Researcher: The target is methylated-DNA--protein-cysteine methyltransferase from Enterococcaceae.

Target sequence: MPLTYNINHLFLDIEQTDQKISHIHFIDPLDVINTTKPTDSTISQCLKELQEYLSHQREQFTVPLDLSIGTSFQQNVWRALLDIPYGQTCSYKDIARKINQPKAYQAVGQACKKNPIPIIIPCHRVISQSGQLTGYFGTSEFGLRIKQSLITLEKGNHE

Starting nanobody, numbered sequentially along the chain: QVQLVESGGGLVQSGDSLRLSCTASGRTIAGFDMGWYRQAPGKRRELVADILIFGGTTYADSVKGRFTISRDNTKDTVYLQMNSLKPEDTAVYYCNAQSVFRPEDYWGKGTQVTVSS

Co-folded model of the target and the binder:
Amino acid sequence: MPLTYNINHLFLDIEQTDQKISHIHFIDPLDVINTTKPTDSTISQCLKELQEYLSHQREQFTVPLDLSIGTSFQQNVWRALLDIPYGQTCSYKDIARKINQPKAYQAVGQACKKNPIPIIIPCHRVISQSGQLTGYFGTSEFGLRIKQSLITLEKGNHE
Amino acid sequence: QVQLVESGGGLVQSGDSLRLSCTASGRTIAGFDMGWYRQAPGKRRELVADILIFGGTTYADSVKGRFTISRDNTKDTVYLQMNSLKPEDTAVYYCNAQSVFRPEDYWGKGTQVTVSS
């Protein structure tokens, strides 16, 4: 059962399975009923690393991840995303090439939209060949706002 | 529903500083990308600065190095620190909030900033 956590007024549902993070979901503050503190070491590590990331004190995550909800194709995509360096972007075609399926760029885009662990699996770092932001958290412009915000954070936000 | 109220505008001399505030009521700003826009007479409304939900900022070229945007989610307030003001900065300044989660876009009524030479 997911529990809602508060990190710098960002509200997240976070789930772990067998001591690996399996799901992160952004929660509209309007929909938050209660927040909690972690009693689990895996979620505690995740929250600490996310807080450090949002404060420009961390560029790489070390918390273990459970990707087993995905198909073999989806897992290959998500693992390839993990190799995209902080502050850099690449194209859907680049990811398709990396997983040895160079014609599958549209399916790569769909796999990015189904990313179960946003931020940590950095699908926000994948953009179109033309440099335009496309698909994040489904098809709505609201996923694109989150994606833009993460890209902007990584480009040297000096809050 | 969100209401945005700007304050801190006024008449100042060239080279002076002003700090604008925008306070939201009705909902927390934590789920919103926040921005300051300005509109001078006869001109289109233009982005001055924005600050996104994760704290990343963007500035118009004309204000870089002089203006600083910040947010305090505990007070539901966004600030624009305006230093080294020029007559060209004269405009009505508007606060904007764009929900990251819903199709909601809110504007304040604006506050006048006038910079005399």

Modeller: None of these binders has been made or tested, so every structure and binding effect here is a prediction.

Researcher: What does P103G in the binder's CDR3 do?

Modeller: Predicted binding is improved. Pro103 rests against the target's Phe142, whereas glycine only grazes nearby Glu141. The binder's Val100 and Phe101 take over the contact with Phe142, and its Asp33 gains a salt bridge to the target's Arg145. Removing the rigid proline ring may let the loop settle more closely. This candidate becomes the current lead.

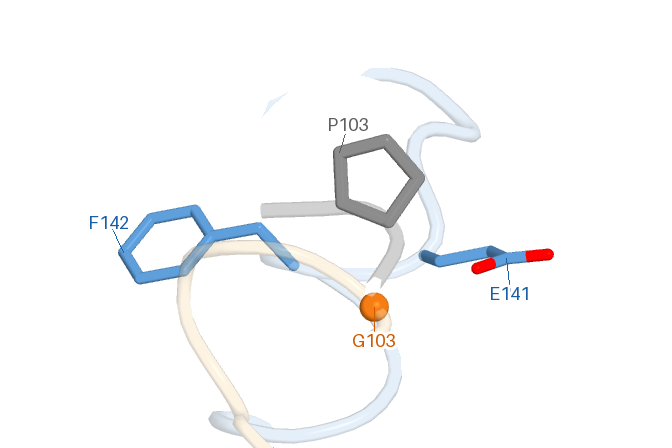
P103G beside the target's Glu141 and Phe142, with the old side chain in gray, the new in orange and target residues in blue. Throughout, dashed lines are the polar contacts of just the one model drawn; the text counts only contacts that most of the models share.

Researcher: What about T57L, in CDR2?

Modeller: Predicted binding is essentially unchanged. Thr57 only brushes the target's Thr152. Leucine lies along the target's C-terminal tail, Asn157 to Glu159, with a hydrogen bond between its backbone and that of Asn157. The binder's Ile51 and Gly55 also reach Glu159, while its Phe54 loses touch with the target's Leu153. Chain ends are often mobile, which may make those new contacts worth little. The mutation is not kept.

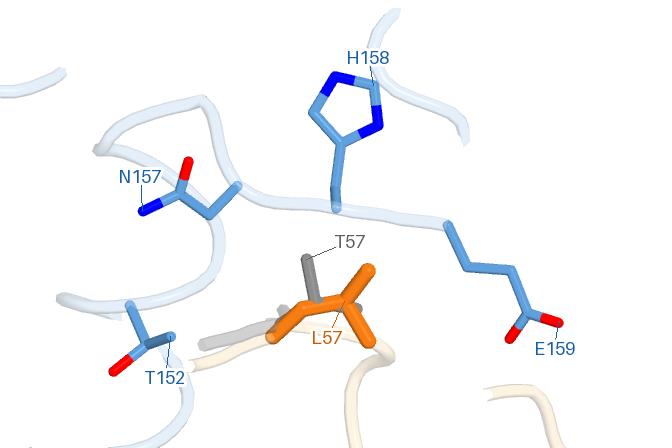
T57L with the target's Thr152, Asn157, His158 and Glu159.

Researcher: And Q98Y, in CDR3?

Modeller: This also leaves predicted binding about unchanged. Gln98 lies against the target's Arg145 and hydrogen-bonds to it. Tyrosine stays against the arginine but bonds to the target's Glu141 instead, and the binder's Phe54 again loses Leu153. It looks like an even trade, and the current lead stays.

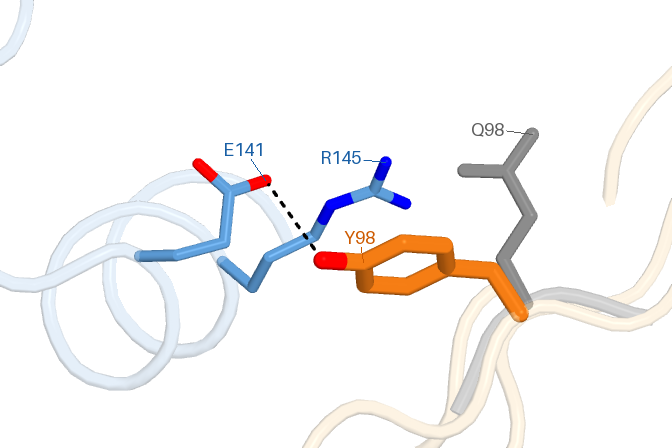
Q98Y with the target's Glu141 and Arg145.

Researcher: How does L52N, in CDR2, fare?

Modeller: Predicted binding is greatly improved. Leu52 sits against the target's Gln148, Ser149 and Thr152. Asparagine narrows that to Ser149 and hydrogen-bonds to its backbone, so a compact polar group seems to suit this spot better than a hydrocarbon.

The rest of the binder adjusts too. Ala30 meets the target's Pro29, framework Asn73 bonds to the backbone of the target's Asn8, and the Ser99 backbone bonds to Arg145. Gln98 sits less snugly against that arginine, and Val100 leaves the target's Ile146. Asn52 joins Gly103 in the current lead.

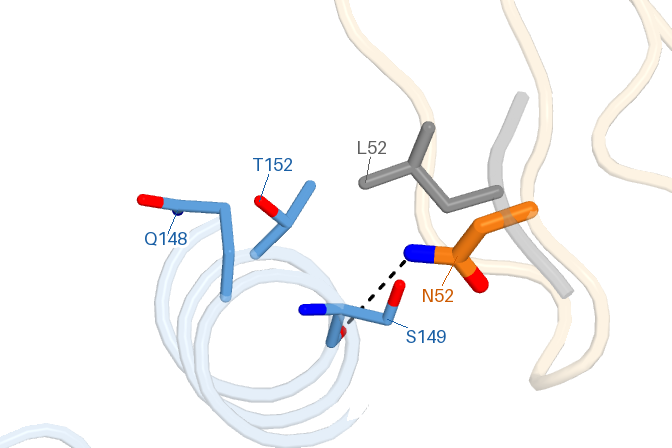
L52N with the target's Gln148, Ser149 and Thr152.

Researcher: What happens with T57L + Q98Y + D105N?

Modeller: Together they improve predicted binding, though the contacts don't show why. Leu57 just skims the target's Thr152, as threonine does. Tyr98 lies against the target's Arg145, but the hydrogen bonds from the backbones of binder residues 98 and 99 to that arginine disappear. CDR3 position 105 has no lasting contact as either aspartate or asparagine.

The first two mutations were neutral singly on an earlier lead, and D105N has no candidate of its own, so none can take the credit. All three carry forward into the current lead.

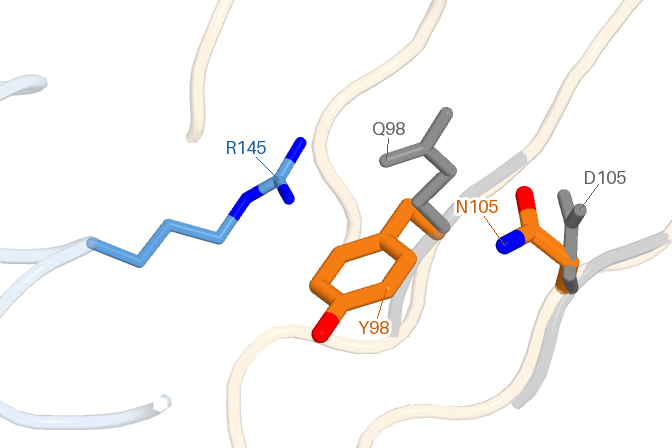
Q98Y + D105N with the target's Arg145.

Researcher: What if that tyrosine becomes threonine, Y98T?

Modeller: Predicted binding is reduced. The tyrosine's contact with the target's Arg145 goes, and threonine finds no stable partner. The binder's Asp33 also loses its salt bridge to Arg145, although the Val100 backbone picks up a hydrogen bond there. The broad ring may help hold the arginine in place, which a short side chain cannot do. Tyr98 stays.

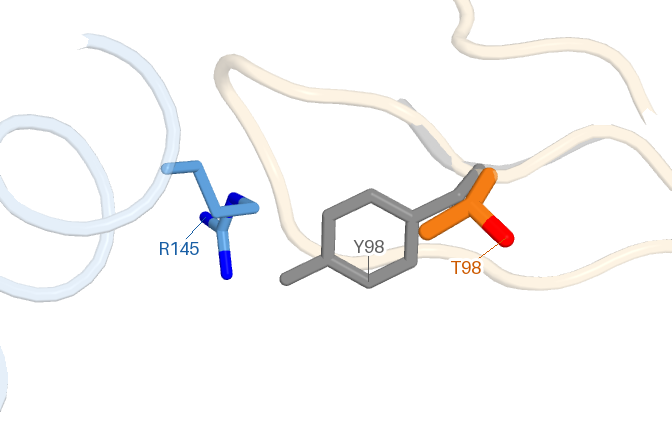
Y98T with the target's Arg145.

Researcher: Further along CDR3, what does V100P do?

Modeller: It leaves predicted binding more or less unchanged. Valine touches the target's Phe142 and Arg145, and proline keeps only Arg145. The binder's Asn73 also loses its hydrogen bond to the target's Asn8. Neither lost contact appears essential, but with no gain the current lead keeps valine.

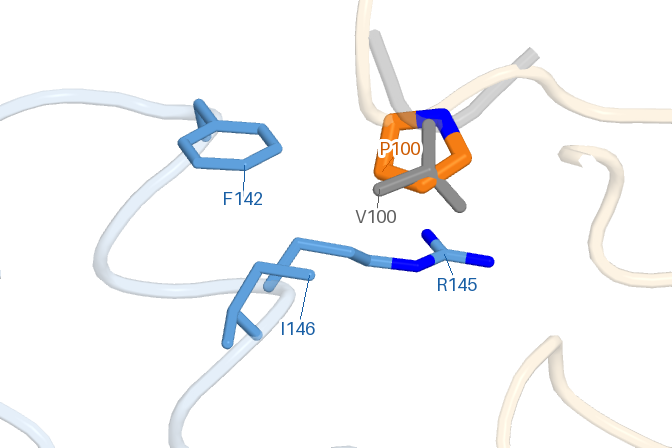
V100P with the target's Phe142, Arg145 and Ile146.

Researcher: And its neighbour, with F101H?

Modeller: Here predicted binding is reduced. Phe101 nestles among the target's Phe26, Ile27, Asp28, Pro29 and Phe142. Histidine keeps these contacts apart from Pro29. Its smaller, more polar ring is probably a poorer match for these largely hydrophobic surroundings, so Phe101 is retained.

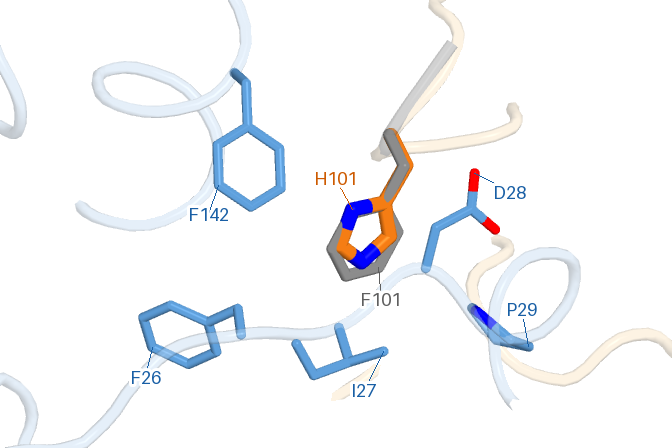
F101H with the target's Phe26, Ile27, Asp28, Pro29 and Phe142.

Researcher: What comes of F54Q, in CDR2?

Modeller: Predicted binding is sharply reduced. The binder's Phe54 occupies a mostly hydrophobic pocket formed by the target's Leu10, Phe26, Leu54, Ile146, Ser149 and Leu150. With glutamine there is no reliable model of the complex, so I can't describe new contacts. The likely reading is that the ring anchors the binder and a flexible polar amide cannot substitute. Phe54 stays.

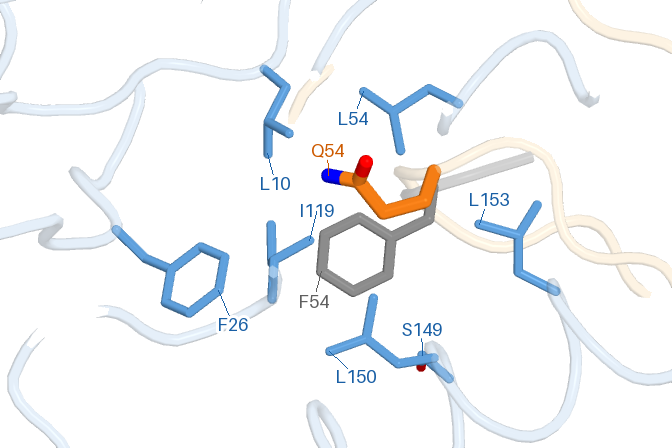
F54Q laid onto the earlier design's pose, with target residues including Leu10, Phe26, Leu54 and Leu150.

Researcher: What about reverting position 57, with L57T?

Modeller: Predicted binding is effectively unchanged. Both residues make only glancing contact with the target's Thr152. This suggests that the current lead's advantage from the triple mutation doesn't depend on leucine, though Leu57 remains in it.

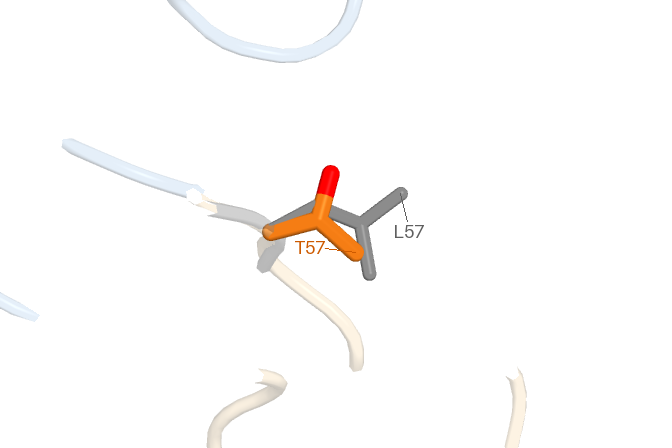
L57T, with no target residue close enough to be drawn.

Researcher: And L57V?

Modeller: Again, predicted binding is about unchanged, and the current lead stands. Valine skims the target's Thr152 just as leucine does. With threonine, leucine and valine all comparable, this position seems to lie at a tolerant edge of the interface.

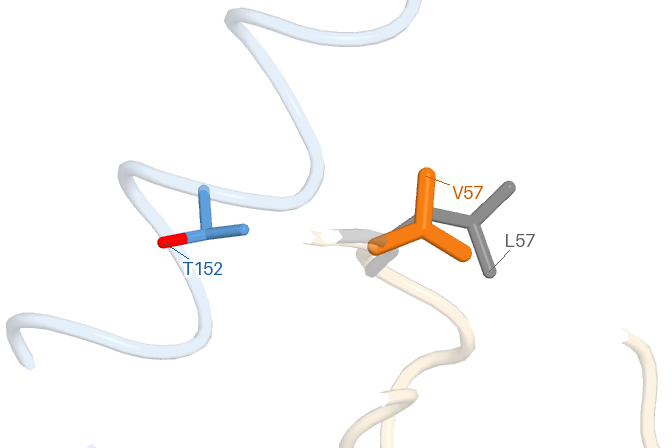
L57V with the target's Thr152.

Researcher: What does N52H do?

Modeller: It greatly reduces predicted binding. Histidine touches the target's Ser149 and Thr152 but lacks asparagine's hydrogen bond to the Ser149 backbone. The binder's Leu57 picks up the target's tail at Asn157 and His158, while its Asn73 loses the bond to Asn8. Polarity alone seems insufficient at position 52, where size and hydrogen-bond geometry probably matter too. Asn52 is kept.

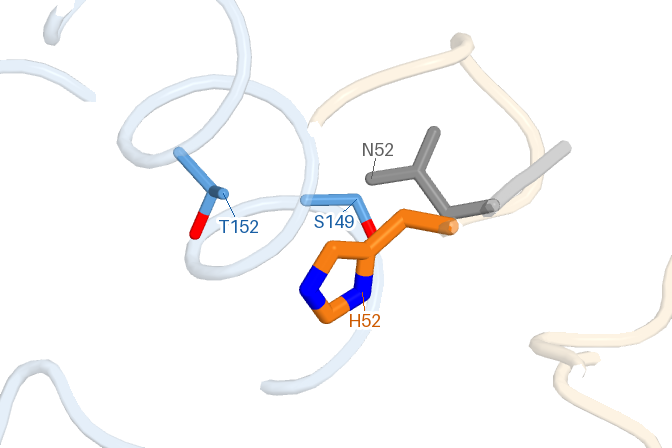
N52H with the target's Ser149 and Thr152.

Researcher: In CDR1, how does G31Y fare?

Modeller: Predicted binding is strongly reduced. Gly31 hardly reaches the target's Pro29, while tyrosine spreads over His9, Phe11 and Pro29. But the binder's Ala30 loses Pro29, its Asn73 loses both Asn8 and His9, and CDR2 gains contacts with the target's tail. The bulky ring may push the binder out of its earlier fit, or the loop may need glycine's flexibility. Gly31 stays.

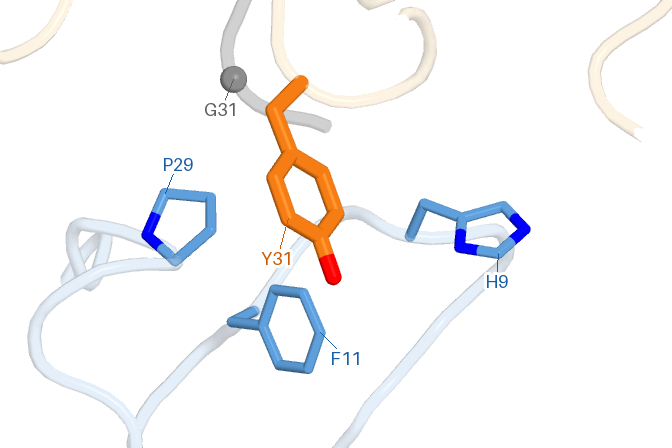
G31Y with the target's His9, Phe11 and Pro29.

Researcher: Staying in CDR1, what about R27K + A30P + D33Y?

Modeller: The combination reduces predicted binding by a wide margin. Arg27 rests on the target's Leu30, whereas lysine hydrogen-bonds to the backbone of its Val32. Binder position 30 shifts from the target's Pro29 to His9. Tyr33 gives up the salt bridge to Arg145, instead lying against that residue and bonding to its backbone and to Ser149.

Elsewhere, CDR2 gains contacts with the target's Ile146 and Glu159, and the binder's Asn73 lets go of Asn8. Losing the charge pair is a plausible cost, but these mutations can't be separated. None is kept.

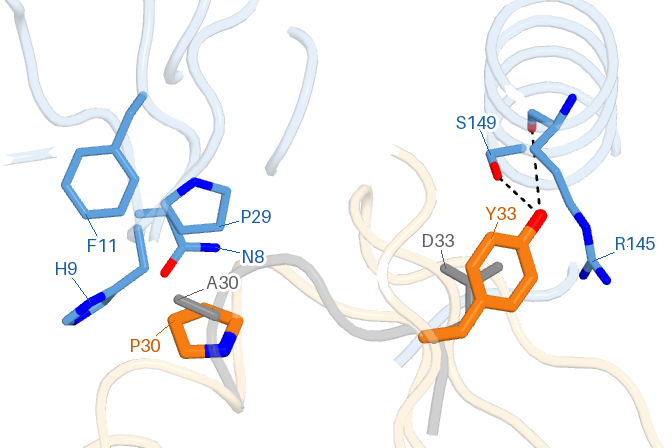
A30P + D33Y with target residues including His9, Pro29, Arg145 and Ser149.

Researcher: What is the effect of G56S + T58H + Y98S?

Modeller: Predicted binding is much reduced. In CDR2, Ser56 keeps glycine's faint contact with the target's Thr152 and Leu153 and also brushes Asn157, while His58 loses threonine's slight touch on Thr152. Ser98 replaces the ring's contact with hydrogen bonds to the target's Arg145, and the Ser99 backbone bonds there too.

Meanwhile, the binder's Asn52 leaves Ser149 entirely, and its Phe54 loses the target's Phe26. Disturbing those positions may outweigh the new bonds, though no single mutation can be blamed. The current lead holds.

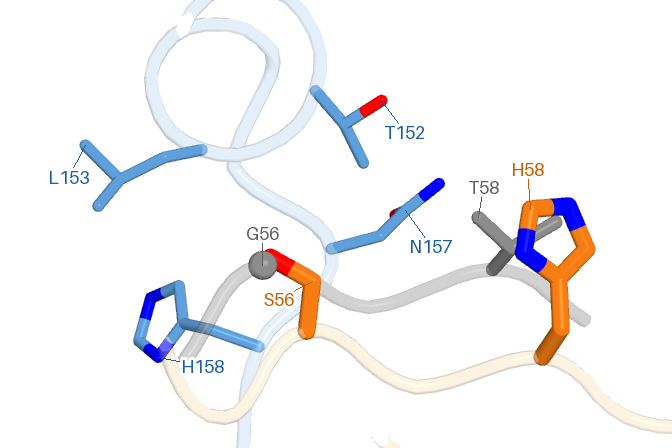
G56S + T58H with the target's Thr152, Leu153, Asn157 and His158.

Researcher: And G31V + G56V + Y98R?

Modeller: Predicted binding is severely reduced, and the complex can't be modelled with confidence. In the current lead, the two glycines sit at the fringe of the target's Pro29 and of its Thr152 and Leu153, and Tyr98 lies against Arg145. Branched valines could strain the loops, and Arg98 could repel the target's arginine, but these are untested explanations. The set is dropped.

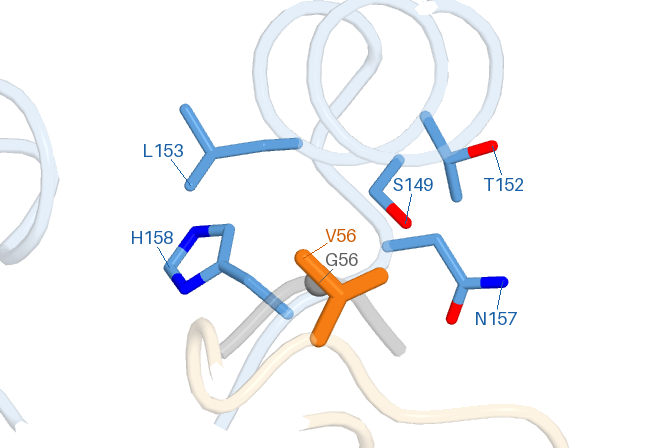
G56V with target residues including Ser149, Thr152 and Leu153.

Researcher: What does N52Y give?

Modeller: Greatly reduced predicted binding. Tyrosine covers the target's Gln148, Ser149 and Thr152, as the original leucine did, without asparagine's hydrogen bond. The binder's Phe54 backbone bonds to Ser149 instead, Gly55 and Leu57 bond to the target's tail, and Asn73 loses its bond to Asn8. Leucine, histidine and tyrosine all fall well short of asparagine, which points to a need for a compact side chain able to bond to the Ser149 backbone. Asn52 stays.

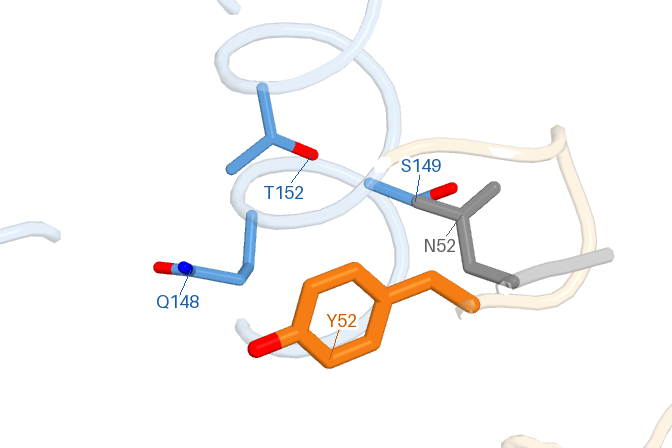
N52Y with the target's Gln148, Ser149 and Thr152.

Researcher: Which design is best overall?

Modeller: The one carrying L52N + T57L + Q98Y + P103G + D105N. Its predicted binding is greatly improved over the start, and its interface is modelled with confidence.

Final sequence: QVQLVESGGGLVQSGDSLRLSCTASGRTIAGFDMGWYRQAPGKRRELVADINIFGGLTYADSVKGRFTISRDNTKDTVYLQMNSLKPEDTAVYYCNAYSVFRGENYWGKGTQVTVSS

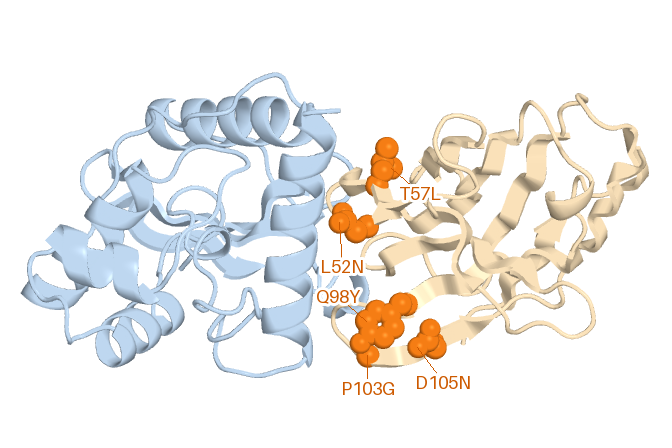
The whole final complex, with the target in pale blue, the binder in pale orange and side chains that differ from the start as orange spheres.

Researcher: So what does this target want from a binder?

Modeller: The predictions favor phenylalanine at binder position 54, in the pocket around the target's Leu10, Phe26 and Leu150, and at 101, between the target's Phe26 to Pro29 stretch and Phe142. They favor asparagine at 52, bonding to the Ser149 backbone, and glycine over proline at 103.

The target's Arg145 is met by the binder's Asp33 and Tyr98, where tyrosine is preferred to threonine. The binder's Arg102 pairs with the target's Asp28 and Asp31, though no candidate varies it. Position 57 tolerates modest changes, and 100 accepts proline.

The predictions argue against polar replacements for either phenylalanine, bulky residues at 52 and a large ring in place of Gly31. Extra contacts with the target's C-terminal tail never accompany a predicted gain, so they are a poor reason to disturb these positions.